Q: The target is a glutamine amidotransferase domain-containing protein from Actinomycetes: MIPVAVTQRIVVDPVTGEIRLALDVRWARFLAAAGLIPVPLPLEAALARQVMRAAGCAGLLLTGGNDLGEVPERDELELSLLAAALARRLPVLGVCRGMQLILSAFGGVLQKVEGHVGVQHRLADGRVVNSYHNWGAVEAPREFTVTARHEGVVEAIRHRVAPVVGTMWHPERTDPFDPADLALFTELFRSSDESRHPGRGAWFAHGRPHVGPAEVPAGDRREDSA

The starting binder is a nanobody: EVQLVESGGGLVQPGGSLRLSCAASGRGFSLYPLAWYRQAPGKGRELVAGITLVGIPHYADSVKGRFTISRDNAKNTLYLQMNSLRPEDTAVYYCAALRISKETGRPFKLSSKQYWGQGTLVTVSS

A model of the two together, with the target as the first chain:
């Protein structure tokens, strides 16, 4: 099974004020079903990177919870981890808040959306997904393809070149787990496990085209268009 | 919390060049979208240029092709290279770090949640 770094929400005990990190118990169940192992990260960025290195994490999962801007320590950690992952072409999957963080990092606009909390959405392909968000986007930065929408709101994105994906729904909260969600996680994180030594008889092999640095848009031309 | 200090302003003739720097102390410099704003006498503060976490620049129309925004995360420094300066570029220039927020509308829009430097004066005059 392949280790994946996971970020955690901050919970403040309402009586004692103690600050705790929490991960929904369904994440371990979901990730295990996808052949993945959750590696929960601490809040301290340098330590979190040491944990990722020590565990040999094949990717980064940005989980939901805490609104952007409400918990500066979590925002700071996750932006640092996203920047490091982008530089190293490490796969990133953002769920709900995690997708919003990705969008914001690329200059995306988030706005209040109605009717997206505690409901289910039917996507254009007929699949039904849960929704637990008050904030969303109606367009994505040009670096992304929109892979799902509901009533004008962007529900999923995929970066055109880098191994970065986002969904607004929570795959861990679906019972039974949706095979499409399991496949997404398996394909993103298991295909990126290029650290396996070639020729050692890995228990699976892949022949997918390599996405190299030459396929990432370079130069300032795109950045100069406002 | 981040602290921002601008430098590099001064008096320059039309057509000249200046490079502004914004040094940051505190954590998280590399984690925030960054921007330069300016305020001319008797006017409001306006965006000059912004740069996203992933290095995508945004420019006001009045400065496109003349100004270049860049960041050096190893030095915790934001830069603005200003070429072909004009008298209308005369202003106090401010460095800003925009805090990520669920309520942020357009990128690099003024917000009460921004961290600000003290400003550096640029005067373009013959």
């Amino acid at each position: 099974m392949i280790p994946v770094a996971v970020t955690q929400r901050i919970v403040v005990d309402p009586v004692t004020g103690e600050i705790r990190l929490a991960l929904d118990v369904r994440w371990a169940r979901f990730l295990a079903a996808a052949g993945l192992i959750p590696v929960p990260l601490p809040l301290e960025a340098a330590l979190a990177r040491q944990v990722m290195r020590a565990a040999g994490c094949a990717g980064l999962l940005l989980t939901g919870g805490n609104d952007l801007g409400e918990v500066p320590e979590r925002d700071e950690l996750e932006l640092s981890l996203l920047a490091a992952a982008l530089a190293r072409r490490l796969p990133v999957l953002g769920v709900c808040r995690g997708m919003q963080l990705i969008l914001s990092a690329f200059g995306g606009v988030l706005q209040k959306v109605e009717g997206h909390v505690g409901v289910q959405h039917r996507l254009a392909d007929g699949r039904v997904v849960n929704s637990y968000h008050n904030w969303g986007a109606v367009e994505a930065p040009r670096e992304f393809t929109v892979t799902a929408r509901h009533e004008g709101v962007v529900e999923a994105i995929r970066h055109r070149v880098a191994p970065v994906v986002g969904t607004m729904w929570h795959p861990e909260r679906t019972d039974p787990f949706d095979p499409a969600d399991l496949a997404l996680f398996t394909e993103l994180f298991r295909s990126s496990d290029e650290s396996r030594h070639p020729g050692r008889g890995a228990w699976f092999a892949h022949g997918r085209p390599h996405v190299g640095p030459a396929e990432v848009p370079a130069g300032d031309r795109r950045e100069d268009s406002a | 919390e981040v602290q921002l200090v601008e430098s590099g302003g001064g008096l320059v003739q039309p057509g000249g060049s200046l490079r502004l720097s914004c040094a940051a102390s505190g954590r998280g410099f590399s984690l925030y979208p960054l921007a330069w704003y300016r305020q001319a006498p008797g006017k409001g503060r306006e965006l000059v240029a912004g740069i996203t976490l992933v290095g995508i620049p945004h420019y006001a129309d009045s400065v496109k092709g003349r100004f270049t925004i860049s960041r050096d995360n190893a030095k915790n420094t934001l830069y603005l290279q200003m070429n072909s300066l004009r008298p209308e570029d005369t202003a106090v220039y401010y460095c800003a770090a925009l805090r990520i927020s669920k309520e942020t509308g357009r990128p690099f829009k003024l917000s009460s949640k921004q961290y600000w430097g003290q400003g550096t004066l640029v005067t373009v005059s013959s």

Where do they meet?

A: Numbering runs sequentially along each chain, not by an antibody scheme. Binder L31 in CDR1 and T52, L53, V54 and I56 in CDR2 cover a largely hydrophobic, helical patch around target L79, L86 and F106. CDR3 reaches target loops carrying D67, L68, V109 and W135. All structures and binding changes here are computed predictions, not observations.

Q: My colleague thinks T to S at position 104 with R to P at 106 weakens binding. Is that so?

A: Yes, weaker binding is predicted. Both original CDR3 residues only graze target V109, and the variant cannot be placed reliably, so the contacts do not explain the loss.

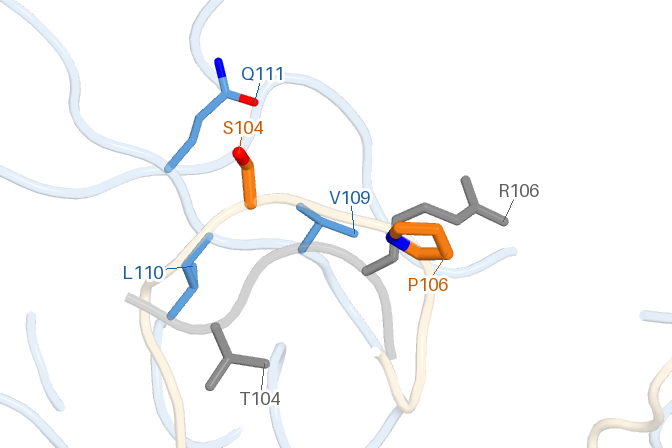
T to S at 104 and R to P at 106 are overlaid on the earlier pose, with old side chains gray, new ones orange and target V109, L110 and Q111 blue. Each close-up shows one of several predicted models, with close polar atoms joined by dashes; the description keeps to bonds found in a majority of the models.

Q: What would you expect from E to M at position 103?

A: Probably weaker binding. Binder E103 rests against target W135, while the methionine variant has no dependable pose. Hydrophobicity alone seems insufficient beside this ring.

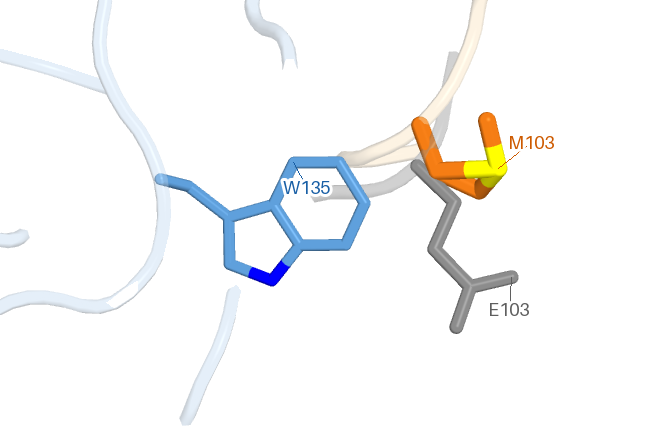
E to M at 103 is shown with target W135.

Q: Does affinity rise or fall with V to F at position 54, P to N at 57 and G to I at 105?

A: Predicted affinity falls sharply. Binder V54 fits against target L86 and F106, whereas P57 and G105 make little or no contact. Phenylalanine may be too bulky, but replacing proline and glycine could also reshape the loops, and no clear pose emerges.

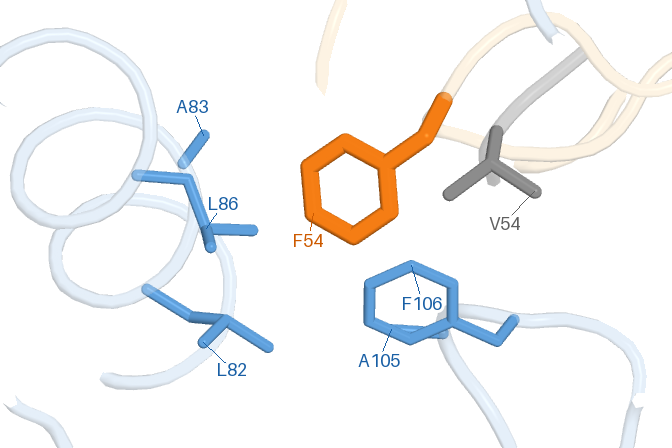
V to F at 54 is shown with target L82, L86 and F106.

Q: Are L to E at position 53, P to N at 57 and P to A at 107 expected to increase affinity?

A: No, a large decrease is expected, with an uncertain pose. Binder L53 lies against target L79 and A105, and binder P107 against target V109. Burying a charge at 53 is a plausible cause, though it is not isolated.

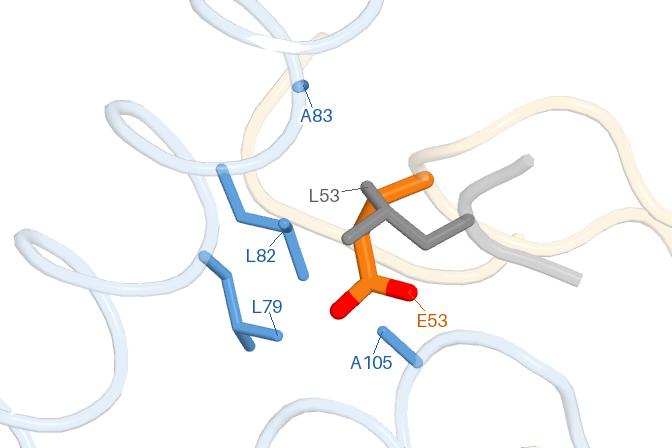
L to E at 53 is shown with target L79, L82 and A105.

Q: Is binding enhanced by L to W at position 31 with S to I at 101?

A: No, modelled binding is greatly diminished. Binder L31 sits against target E76 and L79, and binder S101 skims target L68 and G69. Either larger side chain might crowd the interface, but there is no reliable pose to check.

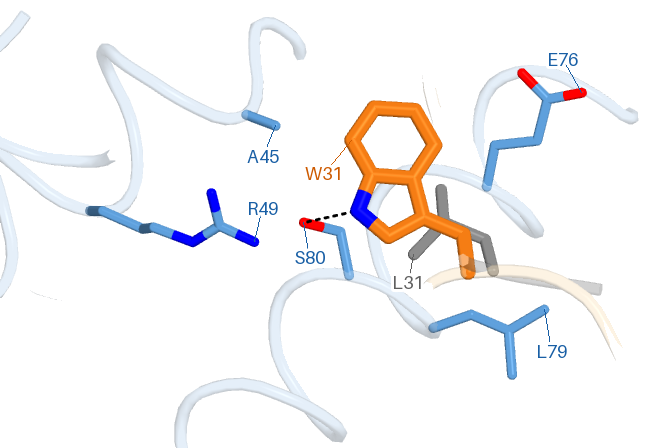
L to W at 31 is shown with target E76, L79 and S80.

Q: After L to I at position 110, does the binder attach better?

A: Yes, it is predicted to attach better, replacing the start as the best design so far. Neither side chain at this CDR3 position touches the target steadily, and binder I100 loses its contact with target D75. The benefit may be indirect, through loop shape.

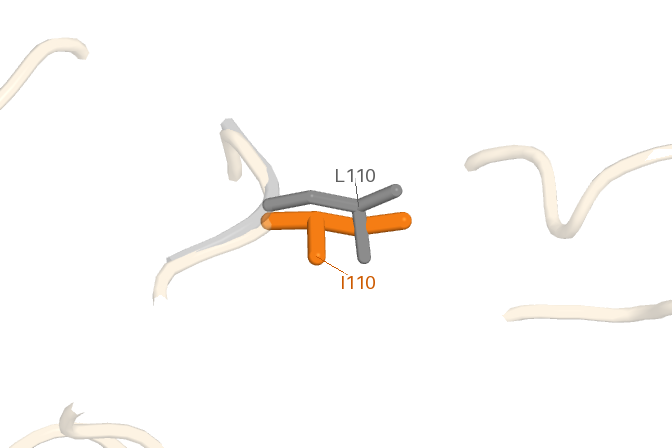
L to I at binder position 110 is shown with the old binder overlaid on the new pose and no target residue close enough to draw.

Q: My colleague expects T to Y at position 52 to bind more poorly than that design. Do you agree?

A: Yes, predicted binding is far poorer. Binder T52 lies against target F106, and the tyrosine variant finds no convincing pose. There is probably too little room for a ring.

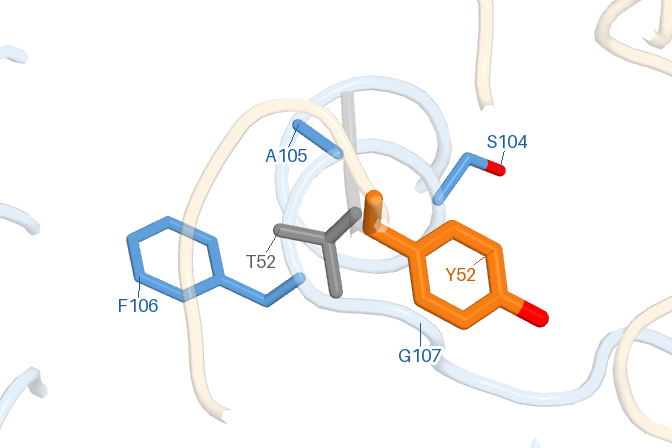
T to Y at 52 is shown with target A105, F106 and G107.

Q: What should P to T at position 33 with E to D at 103 do to binding?

A: The pair is predicted to strengthen it greatly, and both mutations are kept. Binder residue 33 has no steady contact before or after, and D103 still meets target W135, though the pose shifts. A shorter acid or a freer CDR1 backbone could help, but neither can be credited alone.

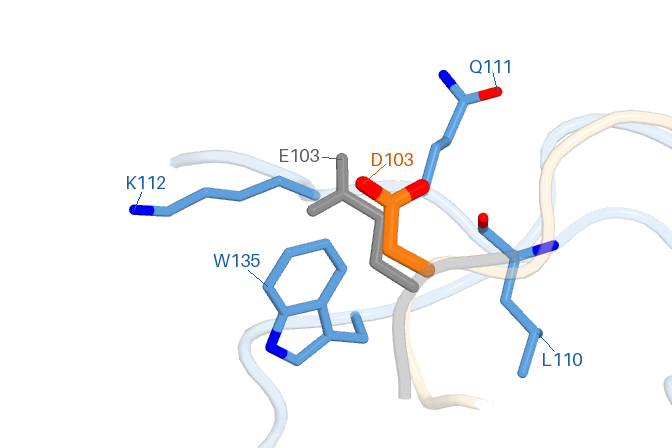
E to D at 103 is shown with target Q111, K112 and W135.

Q: Is affinity gained or lost with I to L at position 56, S to R at 101 and D to Y at 103?

A: It is lost, according to the prediction. In a shifted pose, binder L56 keeps target F106 and adds E143, binder Y103 keeps target W135 and adds Q111, and binder R101 only brushes the surface, as serine does. The added contacts do not explain the decline; losing the acid at 103 might contribute.

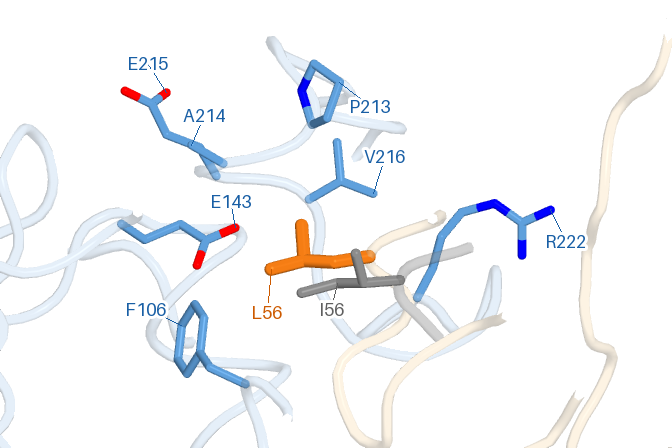
I to L at 56 is shown with target F106, E143 and V216.

Q: Should D to E at position 103 with R to G at 106 increase affinity?

A: No, little change is expected, and neither is kept. Either acid contacts target W135. Glycine gives up binder R106's salt bridge to target E139 and most of its contact with V109, suggesting that the bridge is dispensable.

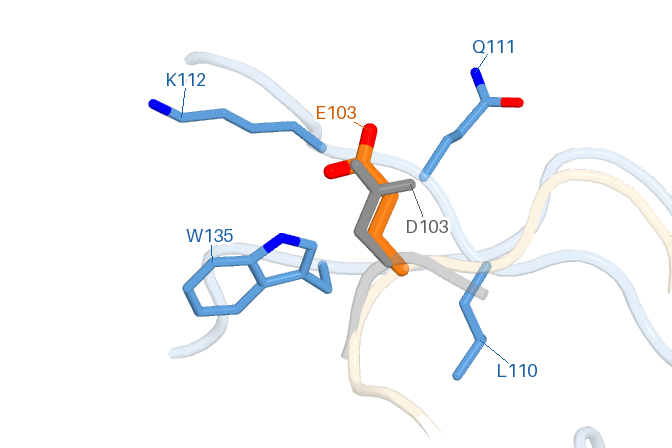
D to E at 103 is shown with target Q111, K112 and W135.

Q: Is binding enhanced by I to L at position 100, T to S at 104 and R to P at 106?

A: Yes, computed binding is enhanced, and all three join the best design so far. As the pose shifts, binder L100 keeps target L68 and trades target S104 for D75. Binder S104 loses threonine's hydrogen bonds to the backbone of target G108 and L110, while binder P106 retains target V109 without the salt bridge.

Those last two mutations are unfavorable together in the starting design, so their effect seems to depend on the leucine or on the other intervening changes.

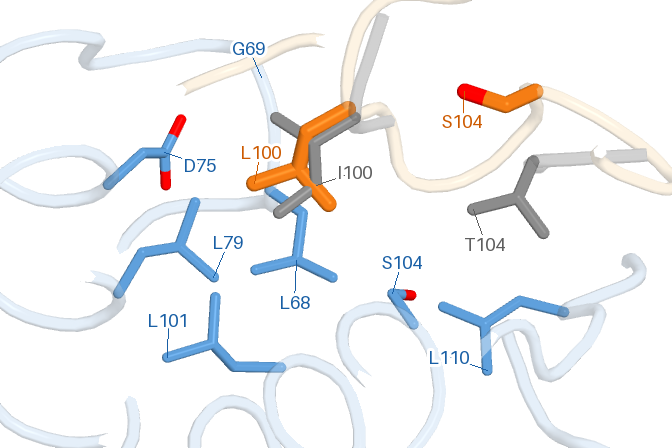
I to L at 100 and T to S at 104 are shown with target L68, D75 and L110.

Q: Does the binder attach better after L to M at position 53 and K to V at 102?

A: No, predicted attachment is about as before, so neither is adopted. Binder M53 keeps target L79 and A105 and adds S104. Binder V102 loses the salt bridge to target D67 but keeps the backbone hydrogen bond with L68. The shifted pose adds a backbone bond between binder V54 and target A105, which may help compensate.

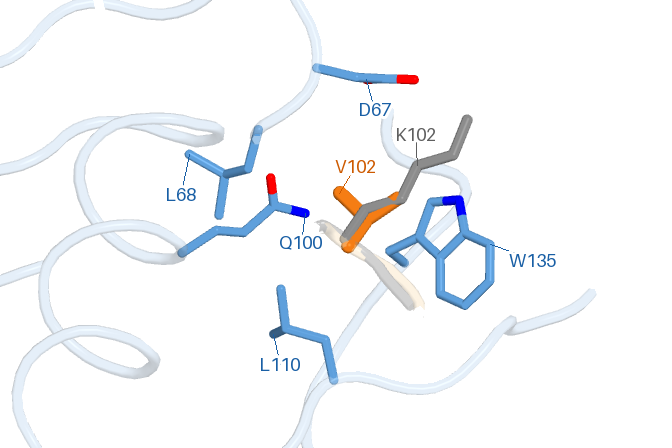
K to V at 102 is shown with target D67, L68 and W135.

Q: My colleague suspects that I to R at position 56, Y to Q at 59 and K to W at 102 weaken binding. Is that true?

A: Yes, the prediction agrees. Binder R56 exchanges contact with target F106 for a salt bridge to E143. Binder W102 stays against target D67 and W135 but cannot pair charges, and binder residue 59 has no steady contact either way. The new bridge may not repay what is lost.

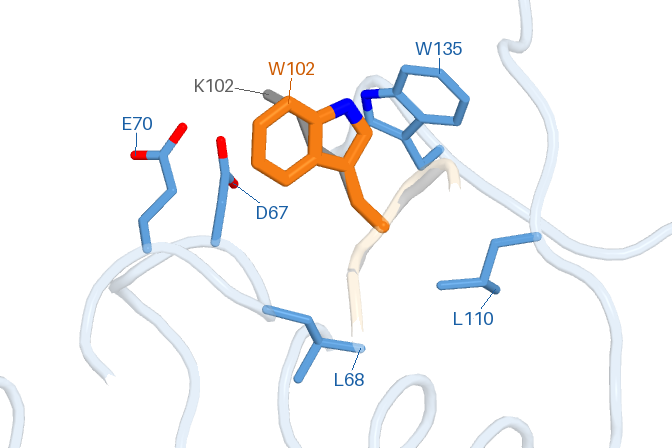
K to W at 102 is shown with target D67, L68 and W135.

Q: What would G to M at position 28, S to T at 30 and I to L at 56 do to binding?

A: Next to nothing is expected, and they are not kept. In a shifted pose, binder M28 reaches target P72 and E73, and binder T30 hydrogen-bonds to target E76, which both old residues merely graze. Binder L56 touches target E143 as well as F106. More contacts need not improve a design, perhaps because covering polar groups also strips away their water.

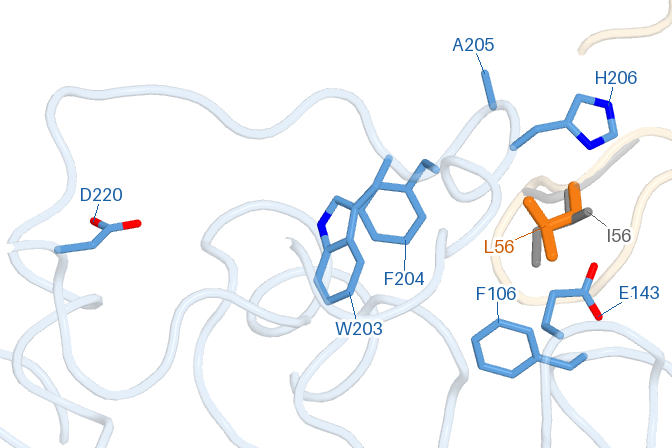
I to L at 56 is shown with target F106, E143 and D220.

Q: Which design is best overall?

A: This one, predicted to bind far better than the start: EVQLVESGGGLVQPGGSLRLSCAASGRGFSLYTLAWYRQAPGKGRELVAGITLVGIPHYADSVKGRFTISRDNAKNTLYLQMNSLRPEDTAVYYCAALRLSKDSGPPFKISSKQYWGQGTLVTVSS

It carries P to T at 33, I to L at 100, E to D at 103, T to S at 104, R to P at 106 and L to I at 110, and its interface is modelled with confidence.

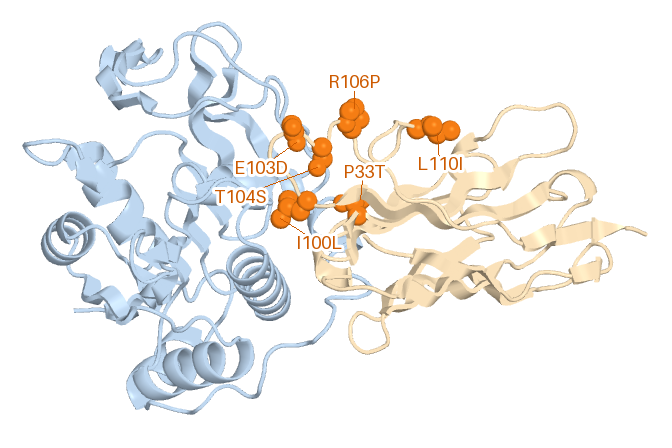
The final complex shows the target in pale blue, the binder in pale orange and side chains that differ from the start as orange spheres.

Q: What does this target want from a binder?

A: The predictions favor aliphatic side chains at binder positions 31, 53, 54 and 56, covering the target's helical patch around L79, L86 and F106. Beside them, they favor a small threonine at 52, which hydrogen-bonds to the backbone of target A105.

In the favored CDR3, R99 hydrogen-bonds to target G69, L100 lies against target L68 and D75, and an acid at 103 meets target W135. Binder K102 pairs with target D67, though its charge appears replaceable, and prolines at 106 and 107 rest on target V109 and G107. Positions without steady contacts, such as binder 110, can matter too.

The predictions argue most directly against tyrosine at 52 and methionine at 103. With less certainty, because those mutations come in groups, they also discourage large rings at 31, 54, 102 and 103, and charges at 53 and 56.